The target is a type II toxin-antitoxin system RelE/ParE family toxin from Enterobacterales.

Target sequence: MFELLYHPEAAEEVEDLPGALRGKMARLLDQLEQRGNGLRYPLTRPVRDSLFELRASGSDIARTLFVFQKGKRIYILRCFVKKGDKTPPPEIELALKRLEDMTHG

Starting minibinder sequence: NNLSGLFKYTYEDYEEILRRARERVGDIATDDILRDVAEAVLLNLIIGEEISDEVFKSLVREAYEYFGVEYDEEKAREIERVFRELYEIIKNQ

This is the structural model for those sequences.
Amino acid sequence: MFELLYHPEAAEEVEDLPGALRGKMARLLDQLEQRGNGLRYPLTRPVRDSLFELRASGSDIARTLFVFQKGKRIYILRCFVKKGDKTPPPEIELALKRLEDMTHG
Amino acid sequence: NNLSGLFKYTYEDYEEILRRARERVGDIATDDILRDVAEAVLLNLIIGEEISDEVFKSLVREAYEYFGVEYDEEKAREIERVFRELYEIIKNQ
Repeated sequence: MFELLYHPEAAEEVEDLPGALRGKMARLLDQLEQRGNGLRYPLTRPVRDSLFELRASGSDIARTLFVFQKGKRIYILRCFVKKGDKTPPPEIELALKRLEDMTHG
Repeated sequence: NNLSGLFKYTYEDYEEILRRARERVGDIATDDILRDVAEAVLLNLIIGEEISDEVFKSLVREAYEYFGVEYDEEKAREIERVFRELYEIIKNQ
């Protein structure tokens, strides 16, 4: 079992997802907490640096950006609705900035 | 001390694993299987868990099952062997 550590703004973004998208994302996050690296492609996939993207199958357009850490911890950094096929670079940059905010050097 | 210093294994390592896997076993494995197993190998490296021979076998078999590909023991063993070699290369860099 993994420990999910939410950036406060990412927690709000999950809560603010529209109805059905919120339910699907909540179930995916629960699966990520239970299974960690056992939750595999295509529900998770690497995007850049150490960031991974969590997504539901089908027509789900909600995405959560997260990183795995040693000690079975996962930082939840950004939740957004995707307009295109690729994760926009600004979303990646925001997630990485939030990771810096949550981690101390 | 920034993000790059925080993570030993990154997307670049994933891409290298996947690139080499495609070269060696791309003719016997679907790309979905290769992406799945490459990600699983990277994640085990990131979280610091060792991958035993039994785990490599499970990773490959589970990929076949998830993507609905008919299990082929000879091809699966070759995929396992290749990913084991790639894991060792990345781990020891």

All structures and effects described here come from computational prediction, not from measurement.

## Variant 1: E62N

The predicted effect of E62N on binding is negative. In the starting design, our first reference, Glu62 on binder helix 3 forms a salt bridge with target Arg40. The variant cannot be placed with confidence, plausibly because the shorter, neutral asparagine cannot sustain that pairing.

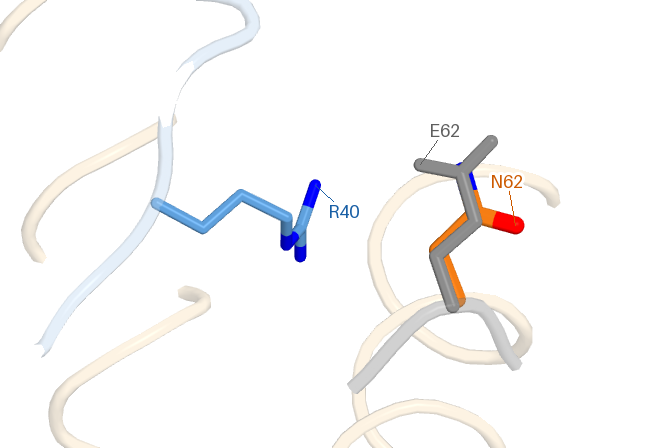
E62N beside target Arg40, with the old side chain gray, the new one orange and target residues blue. These views use one predicted model apiece and draw its polar contacts as dashes; the text goes by what most predictions agree on, which may be fewer bonds.

## Variant 2: Y11M+Y66V

The model suggests that Y11M+Y66V lowers affinity. Tyr11 on binder helix 1 lies along target Pro46 to Asp49, pairing backbones with Asp49, while Tyr66 on helix 3 covers target Pro42. No reliable complex emerges. Aromatic rings stack well on proline, so either loss could matter.

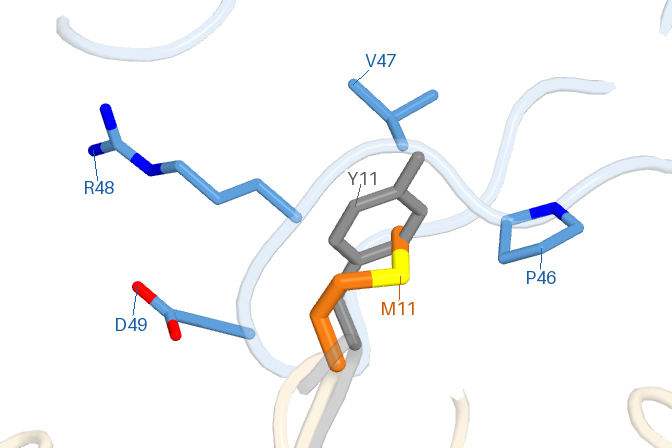
Y11M with target Pro46, Val47, Arg48 and Asp49.

## Variant 3: E49A

Swapping in E49A is expected to leave an about equally good binder. This binder loop position gives up a salt bridge to target Lys72, which therefore seems dispensable. Elsewhere, binder Tyr9 gains a backbone hydrogen bond to target Ser50, and binder Ile47 leaves target Phe2. The change is not kept.

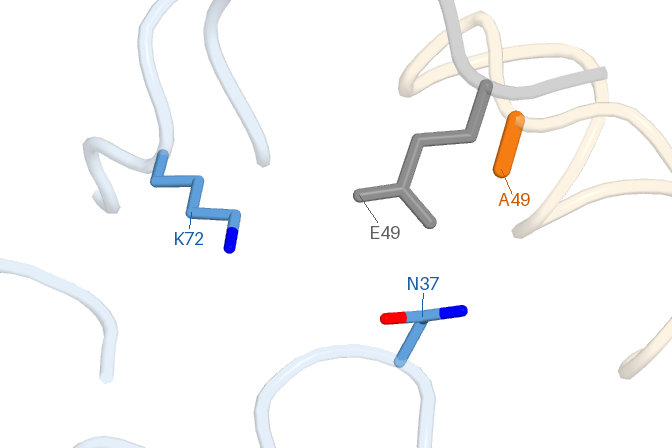
E49A with target Asn37 and Lys72.

## Variant 4: D36I+A40L

The D36I+A40L variant's computed affinity decreases. On binder helix 2, Asp36 forms a salt bridge with target Arg40 and touches target Tyr41, while Ala40 grazes that arginine. Bulky hydrophobic groups may crowd this polar spot, but the new pose is too uncertain to tell.

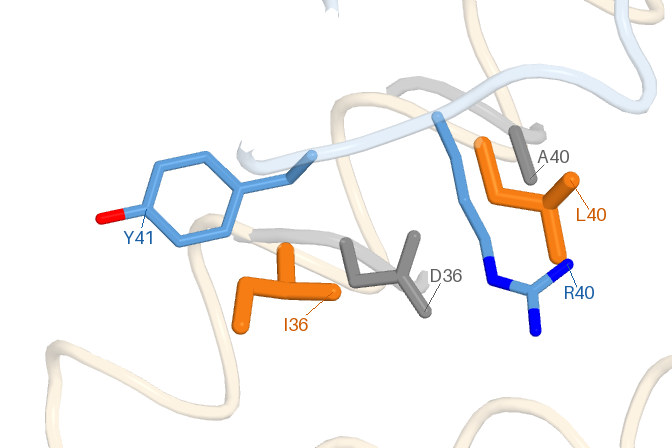
D36I+A40L with target Arg40 and Tyr41.

## Variant 5: D36S+I47L

The modelled effect of D36S+I47L is strongly positive, and this becomes the reference. Binder Ser36 replaces the salt bridge to target Arg40 with a hydrogen bond. Further along helix 2, Leu47 meets target Phe2, Asn37 and Phe68, just as isoleucine does.

Binder Glu39 and Ala40 now rest against target Arg40, and binder Leu42 reaches target Phe52, although binder Ile46 loses target Phe68. The helix may be seating more snugly, but neither change can be credited alone.

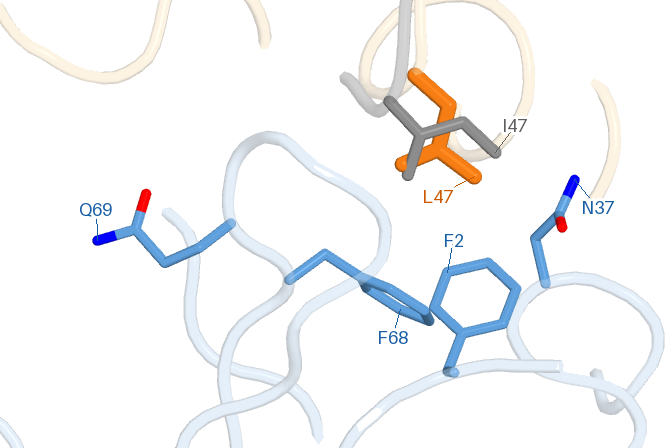
I47L with target Phe2, Asn37, Phe68 and Gln69.

## Variant 6: A40E

The model suggests that A40E leaves affinity far lower, with no dependable pose. Binder Ala40 sits directly against target Arg40. Glutamate offers a complementary charge, but there is probably too little room for it.

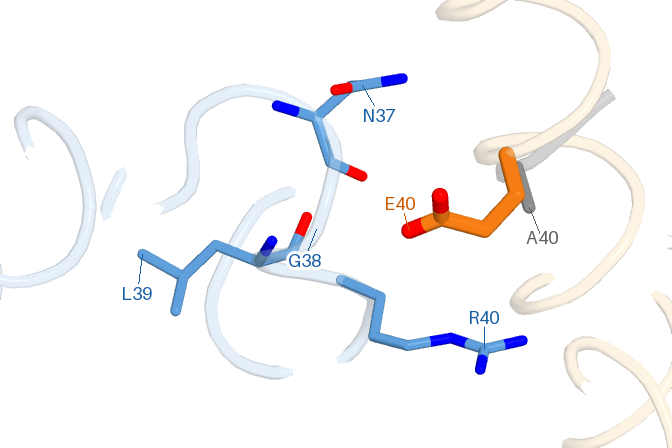
A40E with target Asn37, Gly38, Leu39 and Arg40.

## Variant 7: E39K+A40L

Swapping in E39K+A40L is predicted to give a much weaker binder. Glu39, on binder helix 2, hydrogen-bonds to the target's Thr44 and Tyr41 backbone and lies against its Pro46 and Phe52. The variant has no convincing placement. Lysine cannot accept hydrogen bonds and leucine may crowd target Arg40, so both are suspects.

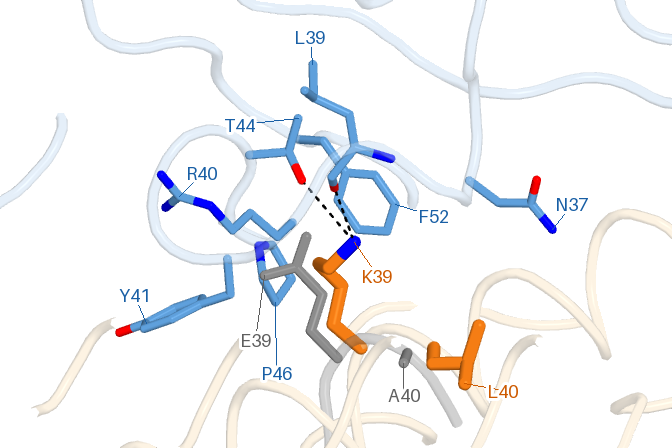
E39K+A40L with target residues including Arg40, Tyr41, Thr44 and Phe52.

## Variant 8: E62Y

The E62Y variant's predicted affinity falls sharply. Binder Tyr62 still touches target Arg40, but the salt bridge goes, as do that arginine's hydrogen bonds with binder Ser36 and Leu59. Together with E62N, this suggests that a negative charge here holds the arginine in place for its other partners.

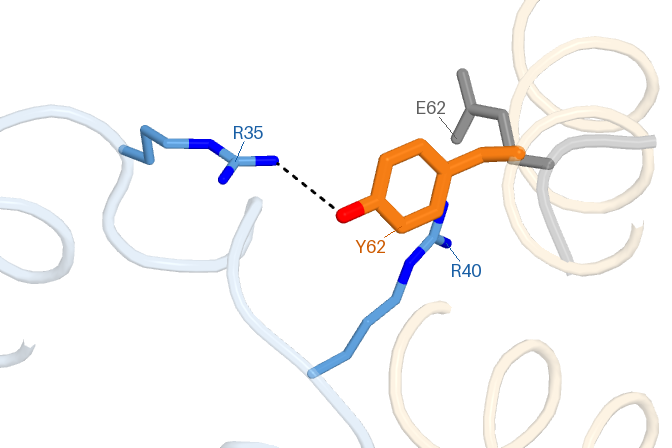
E62Y with target Arg35 and Arg40.

## Variant 9: E12R+R35A

The computed effect of E12R+R35A is negative. On binder helix 1, Arg12 removes a like charge near target Asp49 but finds no stable partner. On helix 2, Ala35 still touches target Tyr41, presumably covering less of the ring than arginine. Binder Leu3 also loses target Glu100, and the individual contributions remain unclear.

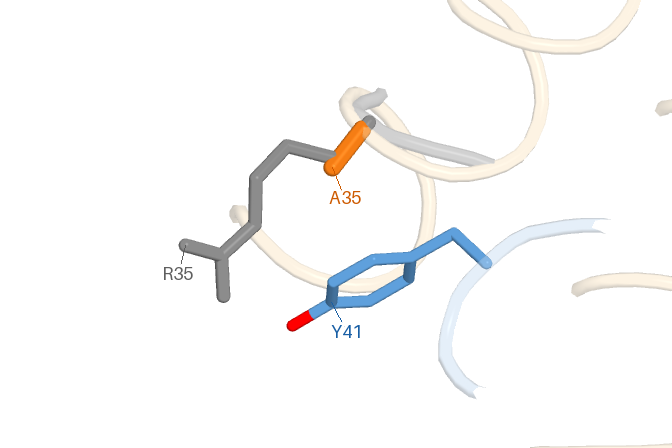
R35A with target Tyr41.

## Variant 10: S36N+E39Q

The model suggests that S36N+E39Q leaves affinity about where it was, so the reference stands. Binder Asn36 keeps a hydrogen bond to target Arg40 and adds one to the target's Tyr41 backbone. Binder Gln39 preserves glutamate's hydrogen bonds, though some contacts lapse, including binder Leu42 with target Phe52. Hydrogen bonding seems more important than charge at position 39, unless Asn36 is masking a cost.

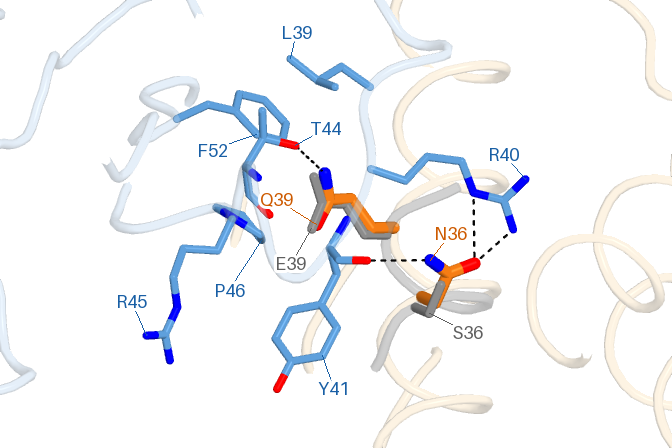
S36N+E39Q with target residues including Arg40, Tyr41, Thr44 and Phe52.

## Variant 11: E12N+I46W

Swapping in E12N+I46W is expected to weaken binding greatly. Asn12 removes the binder's acid near target Asp49, which looks harmless, while Trp46 puts a large ring where helix 2 meets target Phe52. Crowding is plausible, but paired changes and an unresolved pose leave the cause open.

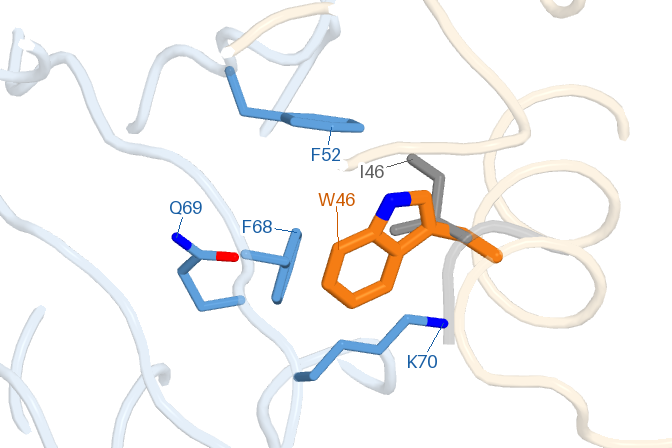
I46W with target Phe52, Phe68, Gln69 and Lys70.

## Variant 12: R35E

The R35E variant's modelled affinity decreases. Binder Glu35 remains against target Tyr41, and binder Leu3 again loses target Glu100. Since the alanine-containing variant behaves similarly, arginine's long, cationic side chain may suit the tyrosine ring particularly well.

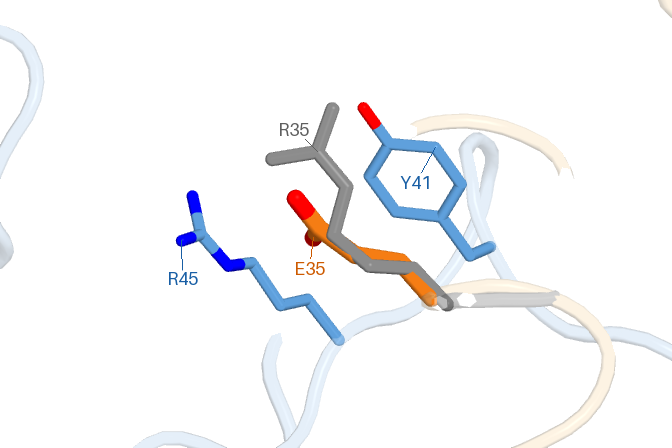
R35E with target Tyr41 and Arg45.

## Variant 13: E39R

The predicted effect of E39R is strongly negative, and no trustworthy complex results. Binder position 39 now changes alone. Arginine is larger than glutamate and donates hydrogen bonds instead of accepting them, which probably mismatches the site at target Thr44 and the Tyr41 backbone.

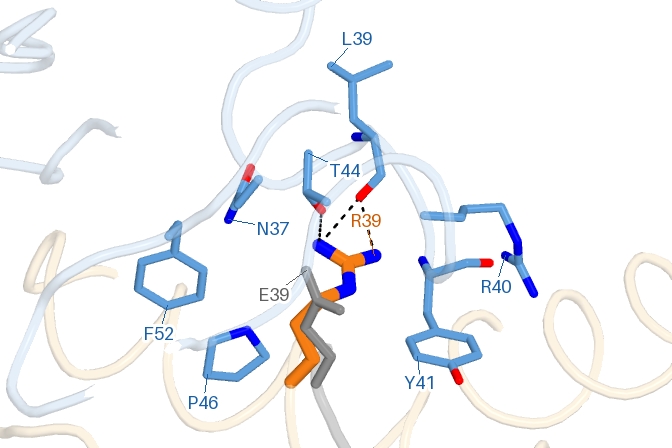
E39R with target residues including Arg40, Tyr41, Thr44 and Phe52.

## Variant 14: L43Q

The model suggests that L43Q raises affinity, and it joins D36S+I47L in the reference. Gln43 on binder helix 2 retains leucine's packing against target Asn37, Phe52 and Phe68, and adds a hydrogen bond to the backbone of target Leu39. The gain plausibly comes from satisfying a backbone group without sacrificing packing. The binder's N-terminal loop also adjusts, with Phe7 reaching target Asp49 and Leu96, and Tyr9 hydrogen-bonding to target Ser50.

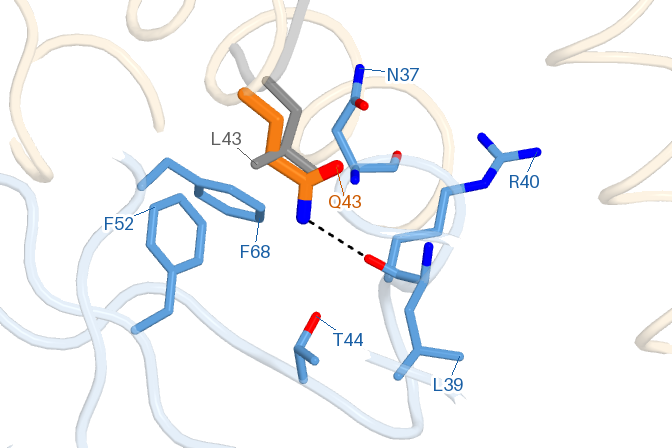
L43Q with target residues including Asn37, Leu39, Phe52 and Phe68.

## Variant 15: Y11W+E39M

Swapping in Y11W+E39M is predicted to leave a far weaker binder, with no well-defined pose. Methionine cannot reproduce the hydrogen bonds of binder Glu39, and tryptophan may fit the target's Pro46 to Arg48 stretch less well than tyrosine. Either could be responsible.

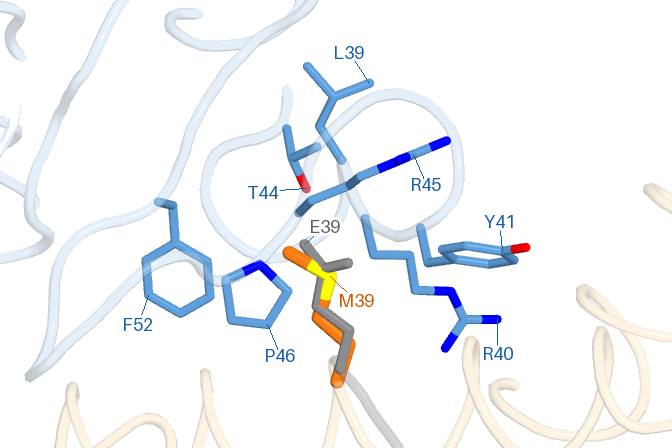
E39M with target residues including Tyr41, Thr44, Pro46 and Phe52.

## Variant 16: L3F+D32Q

The L3F+D32Q variant's computed affinity decreases. In the binder's N-terminal loop, Leu3 spans Leu96, Leu99 and Glu100 on a target helix, whereas phenylalanine reaches only Leu96. On binder helix 2, Gln32 stays against target Tyr41 but loses aspartate's hydrogen bond. Both losses may contribute.

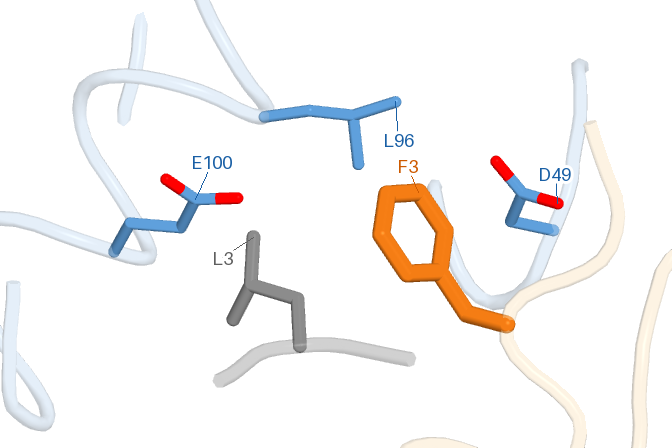
L3F with target Asp49, Leu96 and Glu100, the old binder superimposed on the new pose.

## Variant 17: N2V+T10H

The modelled effect of N2V+T10H is strongly negative. Both lie in the binder's N-terminal loop, where position 2 still only brushes target Glu100 and position 10 still rests on target Asp49. Binder Ser36 gains a hydrogen bond to the target's Tyr41 backbone, and binder Ile46 loses target Ser50. These small shifts do not explain so large a drop.

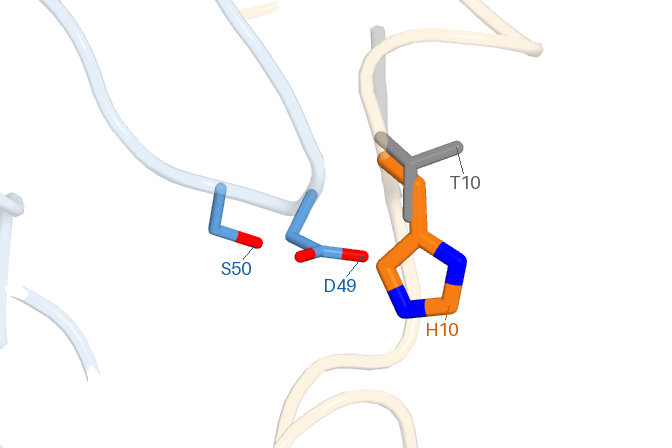
T10H with target Asp49 and Ser50.

## Variant 18: R35W+E39Y

The model suggests that R35W+E39Y leaves affinity much lower, and it cannot settle on a pose. In the current reference, binder Arg35 hydrogen-bonds to target Tyr41, and binder Glu39 to that residue's backbone and target Thr44. Large rings on successive helical turns probably disrupt this polar arrangement.

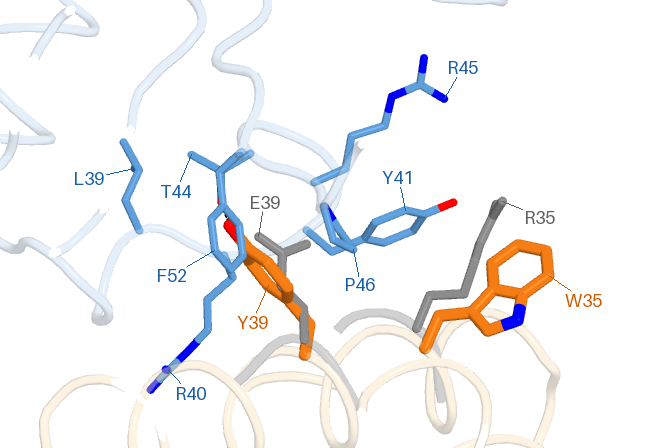
R35W+E39Y with target residues including Arg40, Tyr41, Thr44 and Pro46.

## Variant 19: Y11K

Swapping in Y11K is expected to give a much weaker binder. Binder Lys11 keeps the backbone pairing with target Asp49 and still lies along target Pro46 to Arg48, but it brings a positive charge close to target Arg45. Repulsion, loss of tyrosine's particular fit, or both could account for the result.

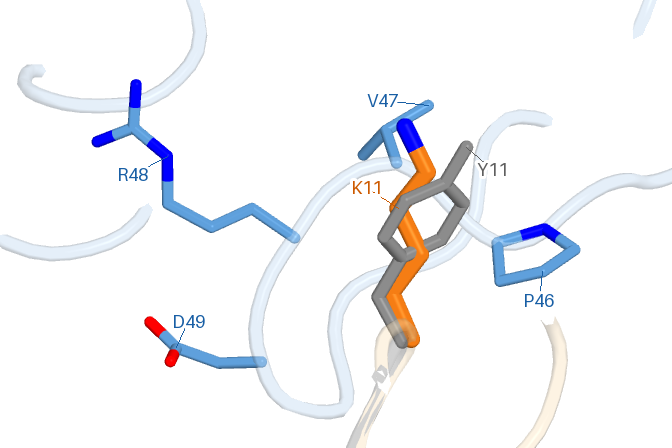
Y11K with target Pro46, Val47, Arg48 and Asp49.

## What this target wants

The best design carries D36S+L43Q+I47L and is predicted to bind far better than the start, with a confidently modelled interface.

Final sequence: NNLSGLFKYTYEDYEEILRRARERVGDIATDDILRSVAEAVLQNLILGEEISDEVFKSLVREAYEYFGVEYDEEKAREIERVFRELYEIIKNQ

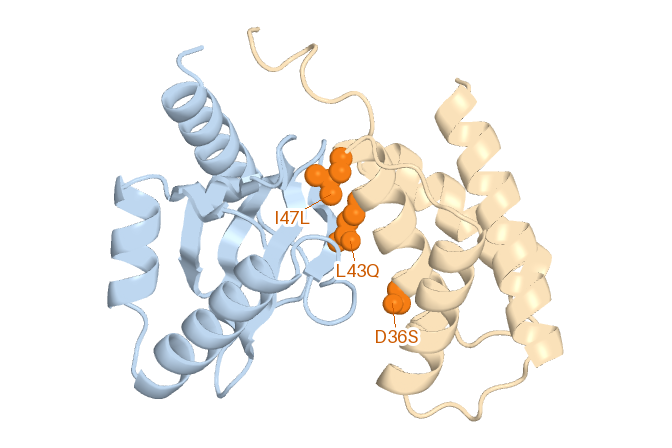
The whole final complex, with the target pale blue, the binder pale orange and side chains that differ from the start as orange spheres.

The predictions favor a binder that surrounds target Arg40 and satisfies the nearby backbone. On the binder, that means glutamate at 62, a small polar residue at 36, alanine at 40 and glutamine at 43. Position 39 appears to need a hydrogen-bond acceptor of glutamate's size, with glutamine tolerated alongside Asn36.

Around this polar center, they favor binder Asp32 and Arg35 against target Tyr41, binder Tyr11 along the target's Pro46 strand, and aromatic rings over target Pro42. Aliphatic side chains complete the fit: binder Leu42, Ile46 and Leu47 cover the target's Phe52 and Phe68 patch, and binder Leu3 meets the target helix at Leu96.

The predictions argue against positive charge at binder positions 11 and 39, losing the acid at 62, and larger side chains at 40. Paired changes also suggest caution with big rings at 3 and 46, and with N-terminal loop positions whose contacts look minor.